# An antibody against a helical face of a DUF86 protein

An arginine on a target helix caught the eye first, because the starting antibody surrounded it with aromatic rings and a glutamate. Our target was a DUF86 domain-containing protein from Geomonas, and our binder was an antibody Fv. Every structure here came from a model, and every effect on binding was predicted from those structures rather than measured.

Target sequence: MTDDRKPRTLSEYLDDMQRSVNRLIEISGAGEAAFMANEDKQDAAIRHIQILGEVSGKLLKHYPAFVAENKSIPFRQISDMRNRLIHHYFGVSLDAVWKVLETDIPSLNVELGSLIVTSKNSIQKGRGVKI

Starting binder: VH: QVQLQQSGAELVKPGASVKLSCKASGYSPSFTYFYWVKQRPGQGLEWIGEILPVSGNTNFNEKFKSKATLTVDKSSSTAYMQLSSLTSEDSAVYYCTRDFSTPYWGQGTLVTVSA VL: DIQMTQSPASLSVSVGETVTITCRASENIGDFLAWYQQKQGKSPQLLVYAADILFDGVPSRFSGSGSGTQYSLKINSLQSEDFGSYYCQHNYNLPFTFGGGTKLEIK

Modelled complex:
């Protein structure tokens, strides 16, 4: 049991998401044929998509104002995708997983990177506005 | 947000087929399904099945597997449901929805099967 | 198939009252449960998903709770616009079945 019982901060959740996005980009980097031929990459991709969904669910529950202000990131849809992946049936095909890697992950990387930079710049601006 | 526009009411004879449409507008991630739901007059909701546009993959409630055929036209973001061998039991409002948690519903299409 | 048993089937109440609608699943659905409101002549509208997360724009007088096989929707201080039908739905595994519905009527 941790001494602090400290809840995870918004910044920590965003960093968790960025780490999984980075791993997903690495997994897809050799292209579709390499992905379809490699079960370890497929399993890792599914696991990291599930992590993104879990963190998105925490953000929806604990930071609803932040989610409402940042509609460029589809947090609810990402959380819903995780729910698909943990069903007892396989409703998500490898084709769909690859499409997520090919199109949705690069978009998320751009949007998430901007949010993390803006958060750090806001802290800087609050302490030193004069440039 | 997503908007779903469904095709107009249908009056059809027993034994015929009907093809309903559902056009989506607005942003949706690539992994977003179209769902179809049946509601008979004065009754509850029944989940029919789903289609994932990016792959064309479908899943059905077994009750509807031989009744409904789902397709999608990705270029127009339009889902279709064909109902075959119609009977009076098929008279209902049919909704399309989008997303897993289904926050976006079309206005519904009334299908009336009458001799 | 997972069966969803919703109760009560109908309820006659006054504006300002607090109501609770329940939904029981035939097996554990792991909080994969949504609540919908359907006003007469309209499409259903999402209220709650993942058992207890309020959909964006839904008034805070609505709340979801429960786990395992037992779930509830609570409406505090009921407003005139809240009358209509309410449905639960699980999305744990296929098929994604609905509860039978609860009709909420003005007393």
């Amino acid at each position: 049991m941790t001494d602090d019982r400290k809840p995870r901060t918004l910044s920590e959740y965003l960093d968790d998401m960025q780490r999984s996005v980075n791993r997903l980009i690495e997994i897809s980097g050799a292209g579709e044929a390499a992905f379809m031929a490699n079960e370890d990459k497929q399993d890792a991709a599914i696991r990291h998509i599930q992590i993104l969904g879990e963190v998105s669910g925490k953000l929806l529950k604990h930071y609803p104002a932040f989610v409402a202000e940042n509609k460029s990131i589809p947090f609810r849809q990402i959380s819903d995708m995780r729910n698909r992946l943990i069903h007892h049936y396989f409703g998500v095909s490898l084709d769909a997983v690859w499409k997520v890697l090919e199109t949705d992950i690069p978009s998320l990387n751009v949007e998430l990177g901007s949010l993390i930079v803006t958060s750090k710049n806001s802290i800087q601006k609050g302490r030193g506005v004069k440039i | 947000q997503v908007q779903l526009q469904q095709s107009g009411a249908e009056l059809v004879k027993p034994g015929a087929s009907v093809k309903l449409s559902c056009k989506a507008s607005g942003y949706s991630p690539s992994f977003t399904y179209f769902y179809w739901v049946k509601q008979r007059p004065g009754q509850g909701l029944e989940w029919i099945g789903e289609i994932l546009p990016v792959s064309g993959n479908t899943n059905f409630n077994e009750k509807f597997k031989s009744k409904a055929t789902l397709t999608v036209d990705k270029s127009s973001s339009t889902a279709y449901m064909q109902l075959s061998s119609l009977t009076s039991e098929d008279s209902a409002v049919y909704y399309c929805t989008r997303d897993f948690s289904t926050p976006y519903w079309g206005q519904g299409t009334l299908v009336t099967v009458s001799a | 198939d997972i069966q969803m048993t919703q109760s009560p089937a109908s309820l006659s109440v006054s504006v300002g009252e607090t109501v609770t609608i329940t939904c029981r699943a035939s097996e554990n659905i792991g909080d994969f449960l949504a609540w919908y409101q359907q006003k007469q002549g309209k499409s259903p509208q999402l209220l709650v998903y993942a058992a207890d997360i309020l959909f964006d724009g839904v008034p805070s007088r609505f709340s979801g709770s429960g786990s395992g096989t037992q779930y509830s929707l609570k409406i505090n201080s009921l407003q005139s616009e809240d009358f209509g039908s309410y449905y639960c739905q699980h999305n744990y595994n296929l098929p994604f079945t609905f509860g039978g519905g609860t009709k909420l009527e003005i007393k």

Numbering ran sequentially along each chain. That arginine was target R84, met by heavy-chain Y33, Y35, E50 and F100 and light-chain F96. Nearby, heavy-chain F31 rested on target M81 and V100, while heavy-chain D99 and light-chain D52 paired with target R76 and K61, respectively. A script chose the mutations, and each variant was built on the running best and compared with it.

## Around target R84 and the neighboring loop

In the predictions, heavy-chain F100H appeared to compromise binding severely. The phenylalanine, in CDR-H3, had lain against target D80 and R84, and with histidine the model could no longer settle on a pose. A smaller, more polar ring probably made a poorer cover for that stretch of helix. We kept the starting design.

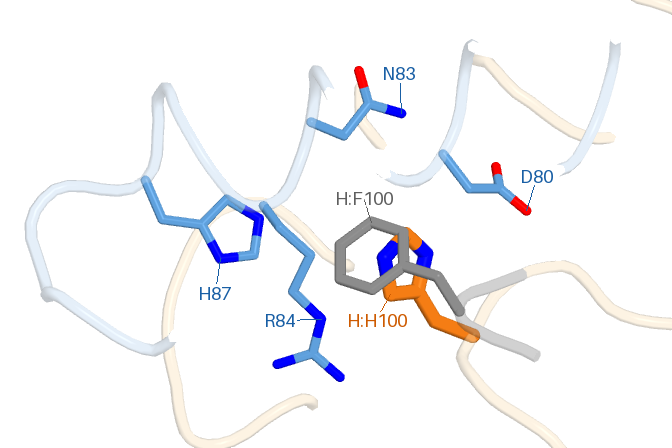
Heavy-chain F100H laid onto the earlier design's pose near target D80, N83, R84 and H87, with the old side chain gray, the new one orange and target residues blue. Dashes in these pictures mark polar contacts in a single prediction; the text follows the consensus of the predictions, so the two can differ.

Light-chain L94S yielded a binder predicted to grip the target less firmly than the running best. This CDR-L3 leucine had made no consistent contact, yet the serine variant had no reliable pose. The contacts did not explain the loss, and the leucine stayed.

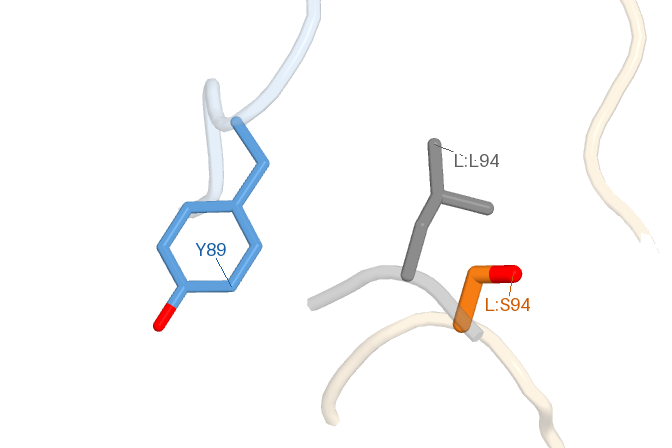
Light-chain L94S, shown with target Y89.

Introducing heavy-chain S55D raised the predicted affinity. The serine in CDR-H2 had only grazed target S93, whereas the aspartate rested against that loop residue and hydrogen-bonded to it. A carboxylate reaches farther than a serine hydroxyl and is a good acceptor, which plausibly turned a near miss into a useful contact. This variant became the running best.

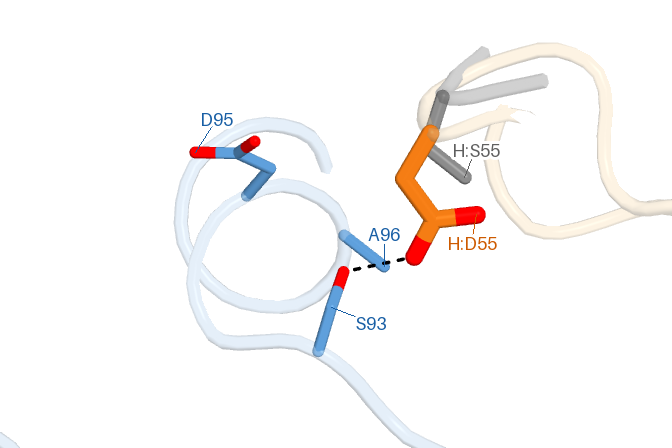
Heavy-chain S55D, shown with target S93, D95 and A96.

For heavy-chain Y33F, the computed verdict was an equivalent binder. Tyrosine and phenylalanine both packed against target R84 from this CDR-H1 position, suggesting that the hydroxyl added little to what the ring already provided. With nothing gained, we kept the tyrosine.

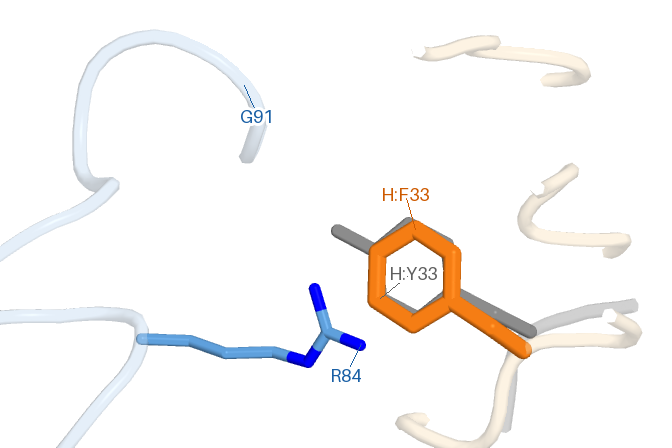
Heavy-chain Y33F, shown with target R84 and G91.

The sequence containing light-chain N93Q was predicted to bind about as tightly as the running best. The asparagine in CDR-L3 had brushed target H87 and H88, and the longer glutamine found no regular partner. So faint a contact was apparently cheap to lose, and the mutation was not carried forward.

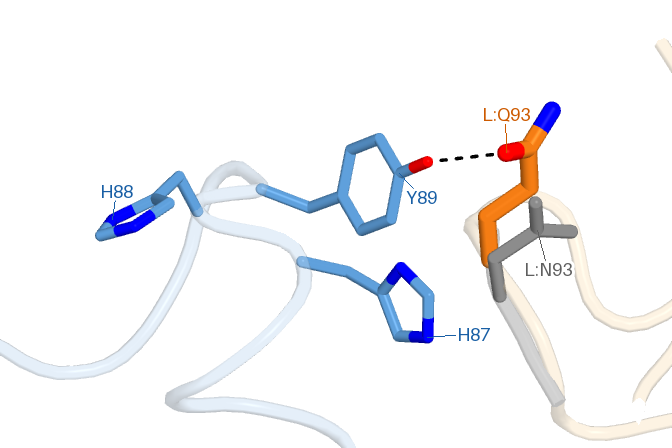
Light-chain N93Q, shown with target H87, H88 and Y89.

## CDR-L2 and the heavy-chain face

The predicted outcome of light-chain A51G was no real change in binding. Neither alanine nor glycine at this CDR-L2 position held a contact with the target, so removing the methyl group seemed to matter little. The running best was unchanged.

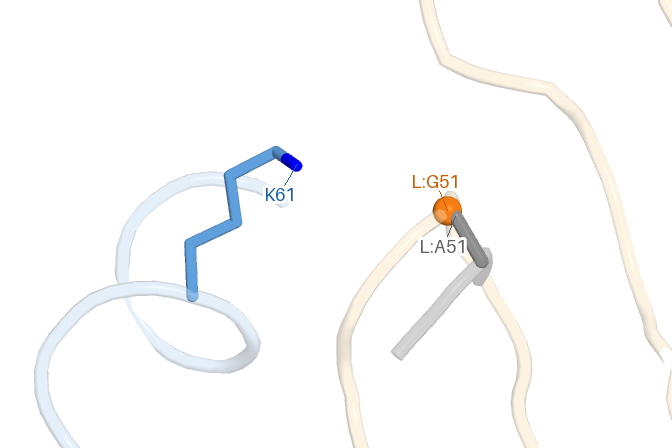
Light-chain A51G, shown with target K61.

According to the model, heavy-chain F31W appeared to boost binding. The phenylalanine in CDR-H1 had touched target M81, R84, V92, A96 and V100. Tryptophan kept M81 and V100, traded the others for Q77, I78 and D104, and hydrogen-bonded to the backbone of target Q77. Elsewhere, heavy-chain Y35 regained a hydrogen bond to target R84, while the backbone of light-chain N91 lost one to target N83.

Why might tryptophan have suited this spot? Its broad ring could cover the nonpolar patch between the target's helices, and its ring NH offered a donor that phenylalanine lacks. W31 joined D55 in the running best.

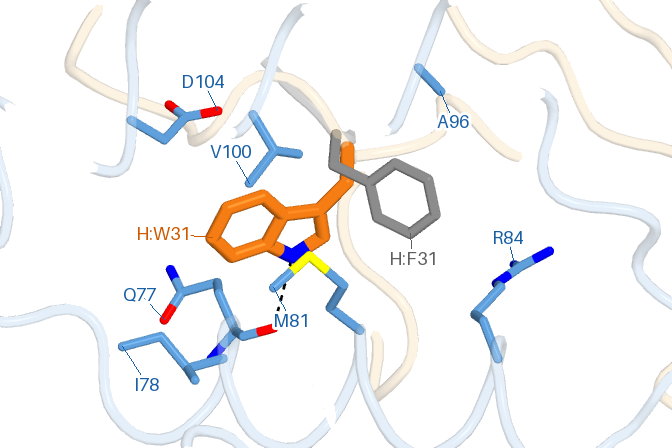
Heavy-chain F31W, shown with target Q77, I78, M81, R84, A96, V100 and D104.

Heavy-chain Y33M + light-chain F55E yielded a binder expected to hold the target less firmly than the running best. Methionine kept the packing on target R84 and added F90, which heavy-chain N59 now touched as well. In CDR-L2, the glutamate formed a salt bridge with target R76, which the phenylalanine had scarcely reached. The new contacts thus did not account for the loss. Giving up either aromatic ring could have cost more than they returned, and we took neither mutation.

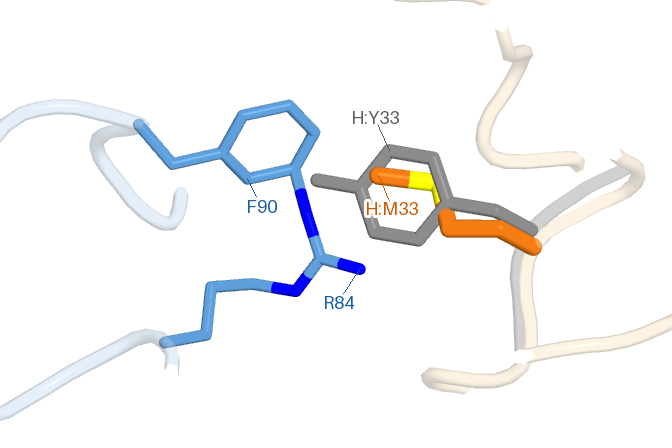
Heavy-chain Y33M, shown with target R84 and F90.

Introducing heavy-chain Y35D + E50W sharply lowered the predicted affinity. Y35 in CDR-H1 had hydrogen-bonded to target R84, and E50 in CDR-H2 had formed a salt bridge with it. Now the aspartate took over the salt bridge, the tryptophan made no lasting contact, and light-chain Y92 came away from target H87. Simply having an acid beside the arginine was evidently not enough, although this pair could not tell us how to divide the blame. Both mutations were dropped.

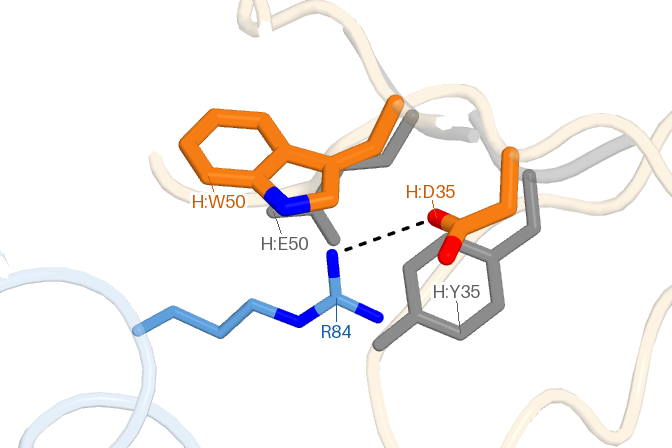
Heavy-chain Y35D + E50W, shown with target R84.

For heavy-chain S30R, the computed verdict was a badly impaired binder. This CDR-H1 serine had sat against target K99 and hydrogen-bonded to target D104 through both backbone and side chain. With arginine, no dependable pose emerged. An arginine near an aspartate might sound attractive, but it probably could not fit where the serine had, and it would have brought positive charge close to K99. The serine stayed.

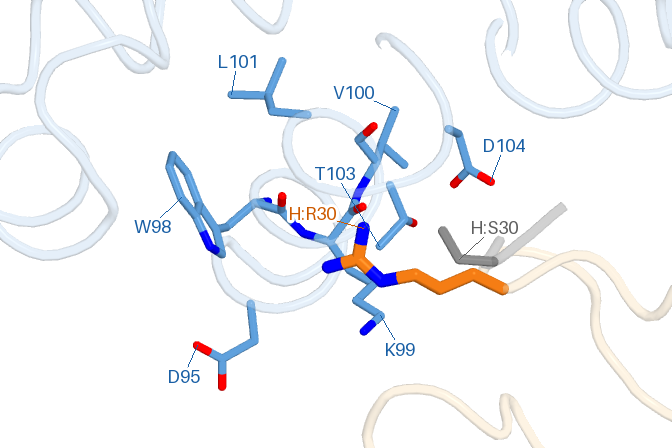
Heavy-chain S30R laid onto the earlier design's pose, with target residues including K99, V100, T103 and D104.

The sequence containing heavy-chain E50W alone was predicted to bind far more loosely. It gave up the glutamate's salt bridge to target R84, and the model could not place the complex with confidence. So this mutation was damaging even without heavy-chain Y35D, presumably because it put a bulky, neutral ring where the arginine had found a counter-charge. We kept E50.

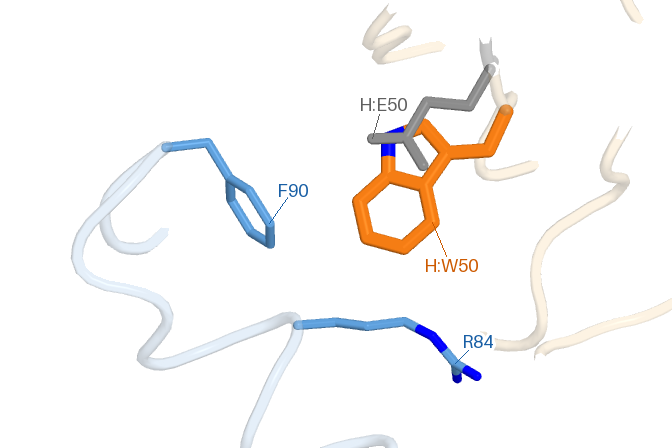
Heavy-chain E50W, shown with target R84 and F90.

The predicted outcome of heavy-chain P29G was a large loss of binding. The proline in CDR-H1 had packed against target P74 and Q77, while the glycine merely skimmed target D104, and the pose shifted. Heavy-chain W31 lost both its packing and its hydrogen bond at target Q77. New contacts, from heavy-chain S30 to target V100 and from the light-chain N91 backbone to target N83, did not compensate. Proline restricts a backbone and glycine frees it, so P29 may have helped hold the tryptophan in place. It was retained.

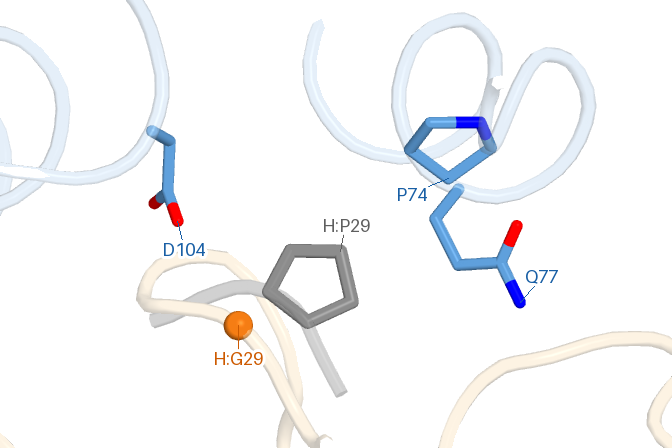
Heavy-chain P29G, shown with target P74, Q77 and D104.

## The side facing target K71 and R76

In the calculations, light-chain D56G appeared to weaken binding. The aspartate in CDR-L2 had formed a salt bridge with target K71, and glycine offered that lysine nothing. Backbone hydrogen bonds appeared from heavy-chain F100 to target R76 and from light-chain N91 to target N83, but they apparently did not make up for the charge pair. The aspartate stayed.

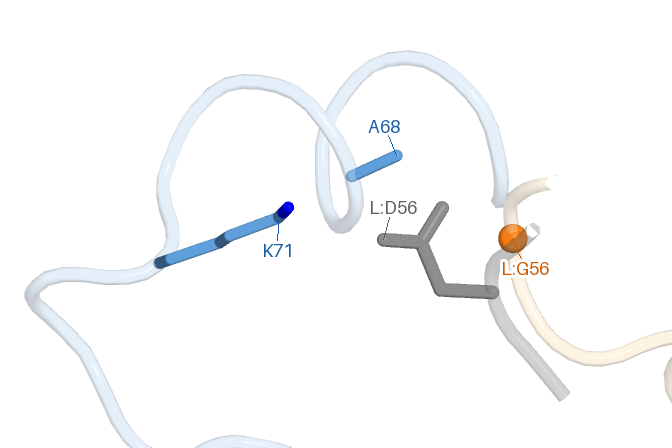
Light-chain D56G, shown with target A68 and K71.

Heavy-chain D99G yielded a binder predicted to grip far less firmly than the running best. This CDR-H3 aspartate had packed against target R76 and formed a salt bridge with it, despite lying near the like charge of target D80. The glycine variant had no trustworthy pose. Pairing with the arginine seemed to outweigh that repulsion, though a more flexible loop could also have contributed. We kept D99.

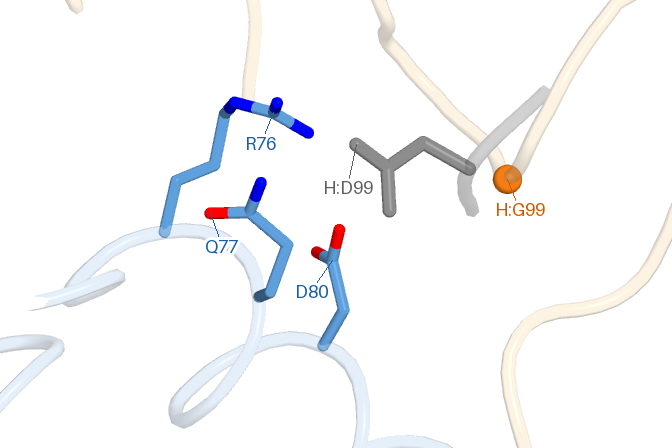
Heavy-chain D99G laid onto the earlier design's pose, with target R76, Q77 and D80.

Introducing heavy-chain Y33D + light-chain D56I cut the predicted affinity steeply. The pair removed the ring lying on target R84 and the acid paired with target K71, and the model found no convincing arrangement. The glycine variant had already suggested that the light-chain acid mattered, but we could not separate the two effects here. Neither mutation was kept.

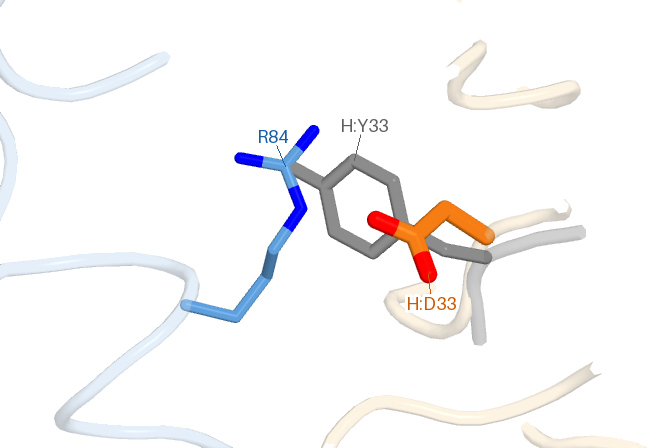
Heavy-chain Y33D, shown with target R84.

For heavy-chain T102L + P103A, the computed verdict was an improved binder. At position 102 in CDR-H3, neither threonine nor leucine made a steady contact. At 103, proline had packed on target R76, and alanine hardly touched it. Meanwhile, heavy-chain Y104 gained a hydrogen bond to target R76, and light-chain I53 lost its packing on target L60. The benefit may have been indirect, with a reshaped loop bringing the tyrosine to the arginine. Neither mutation could be credited alone, and both entered the running best.

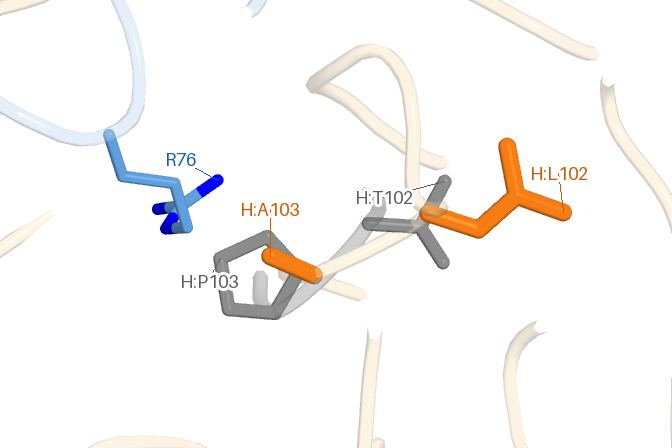
Heavy-chain T102L + P103A, shown with target R76.

The sequence containing heavy-chain Y33P + light-chain Y49N was predicted to bind much more loosely. Proline still touched target R84, but the asparagine lost the packing that the framework tyrosine had made on target R76. Heavy-chain CDR-H1 also rearranged its contacts: P29 left target P74, S30 lost its backbone hydrogen bond to target D104, and W31 exchanged its hydrogen bond to target Q77 for one to D104. Light-chain Y92 picked up packing and a hydrogen bond at target H88. A distorted loop, a missing ring or both could have explained the loss, and we discarded the pair.

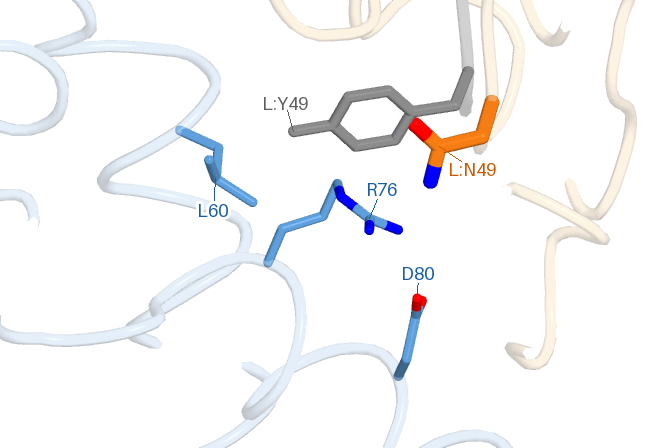
Light-chain Y49N, shown with target L60, R76 and D80.

## What this target wanted

The best design overall carried heavy-chain F31W + S55D + T102L + P103A, with the light chain unchanged. It was predicted to bind far better than the start, through a confidently modelled interface.

Final binder: VH: QVQLQQSGAELVKPGASVKLSCKASGYSPSWTYFYWVKQRPGQGLEWIGEILPVDGNTNFNEKFKSKATLTVDKSSSTAYMQLSSLTSEDSAVYYCTRDFSLAYWGQGTLVTVSA VL: DIQMTQSPASLSVSVGETVTITCRASENIGDFLAWYQQKQGKSPQLLVYAADILFDGVPSRFSGSGSGTQYSLKINSLQSEDFGSYYCQHNYNLPFTFGGGTKLEIK

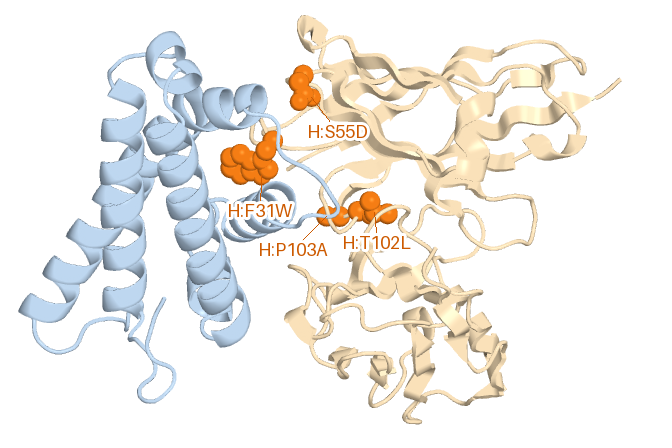
The whole final complex, with the target pale blue, the binder pale orange and the side chains that differ from the start as orange spheres.

The predictions favored meeting each of the target's central arginines with both an acid and aromatic rings. For target R84, that meant heavy-chain E50, with F100, Y35 and either tyrosine or phenylalanine at 33. For target R76, it meant heavy-chain D99, accompanied by heavy-chain Y104 and light-chain Y49, with the heavy-chain L102 and A103 pair in the loop.

Along target Q77, M81, V100 and D104, they favored a rigid proline at heavy-chain 29, a small hydrogen-bonding serine at 30 and a tryptophan at 31. At the edges, they favored aspartate at heavy-chain 55 for target S93 and at light-chain 56 for target K71. Light-chain L94, which packed on target F90 in the final model, was also worth keeping, while light-chain 51 and 93 tolerated the modest changes tried.

The changes to avoid, by these predictions, were bulky residues at heavy-chain 30 or 50, glycine in place of the proline or the paired acids, and a more polar ring at heavy-chain 100. Nor did a new salt bridge guarantee progress: the variants that gained one while giving up aromatic rings were predicted to bind less well.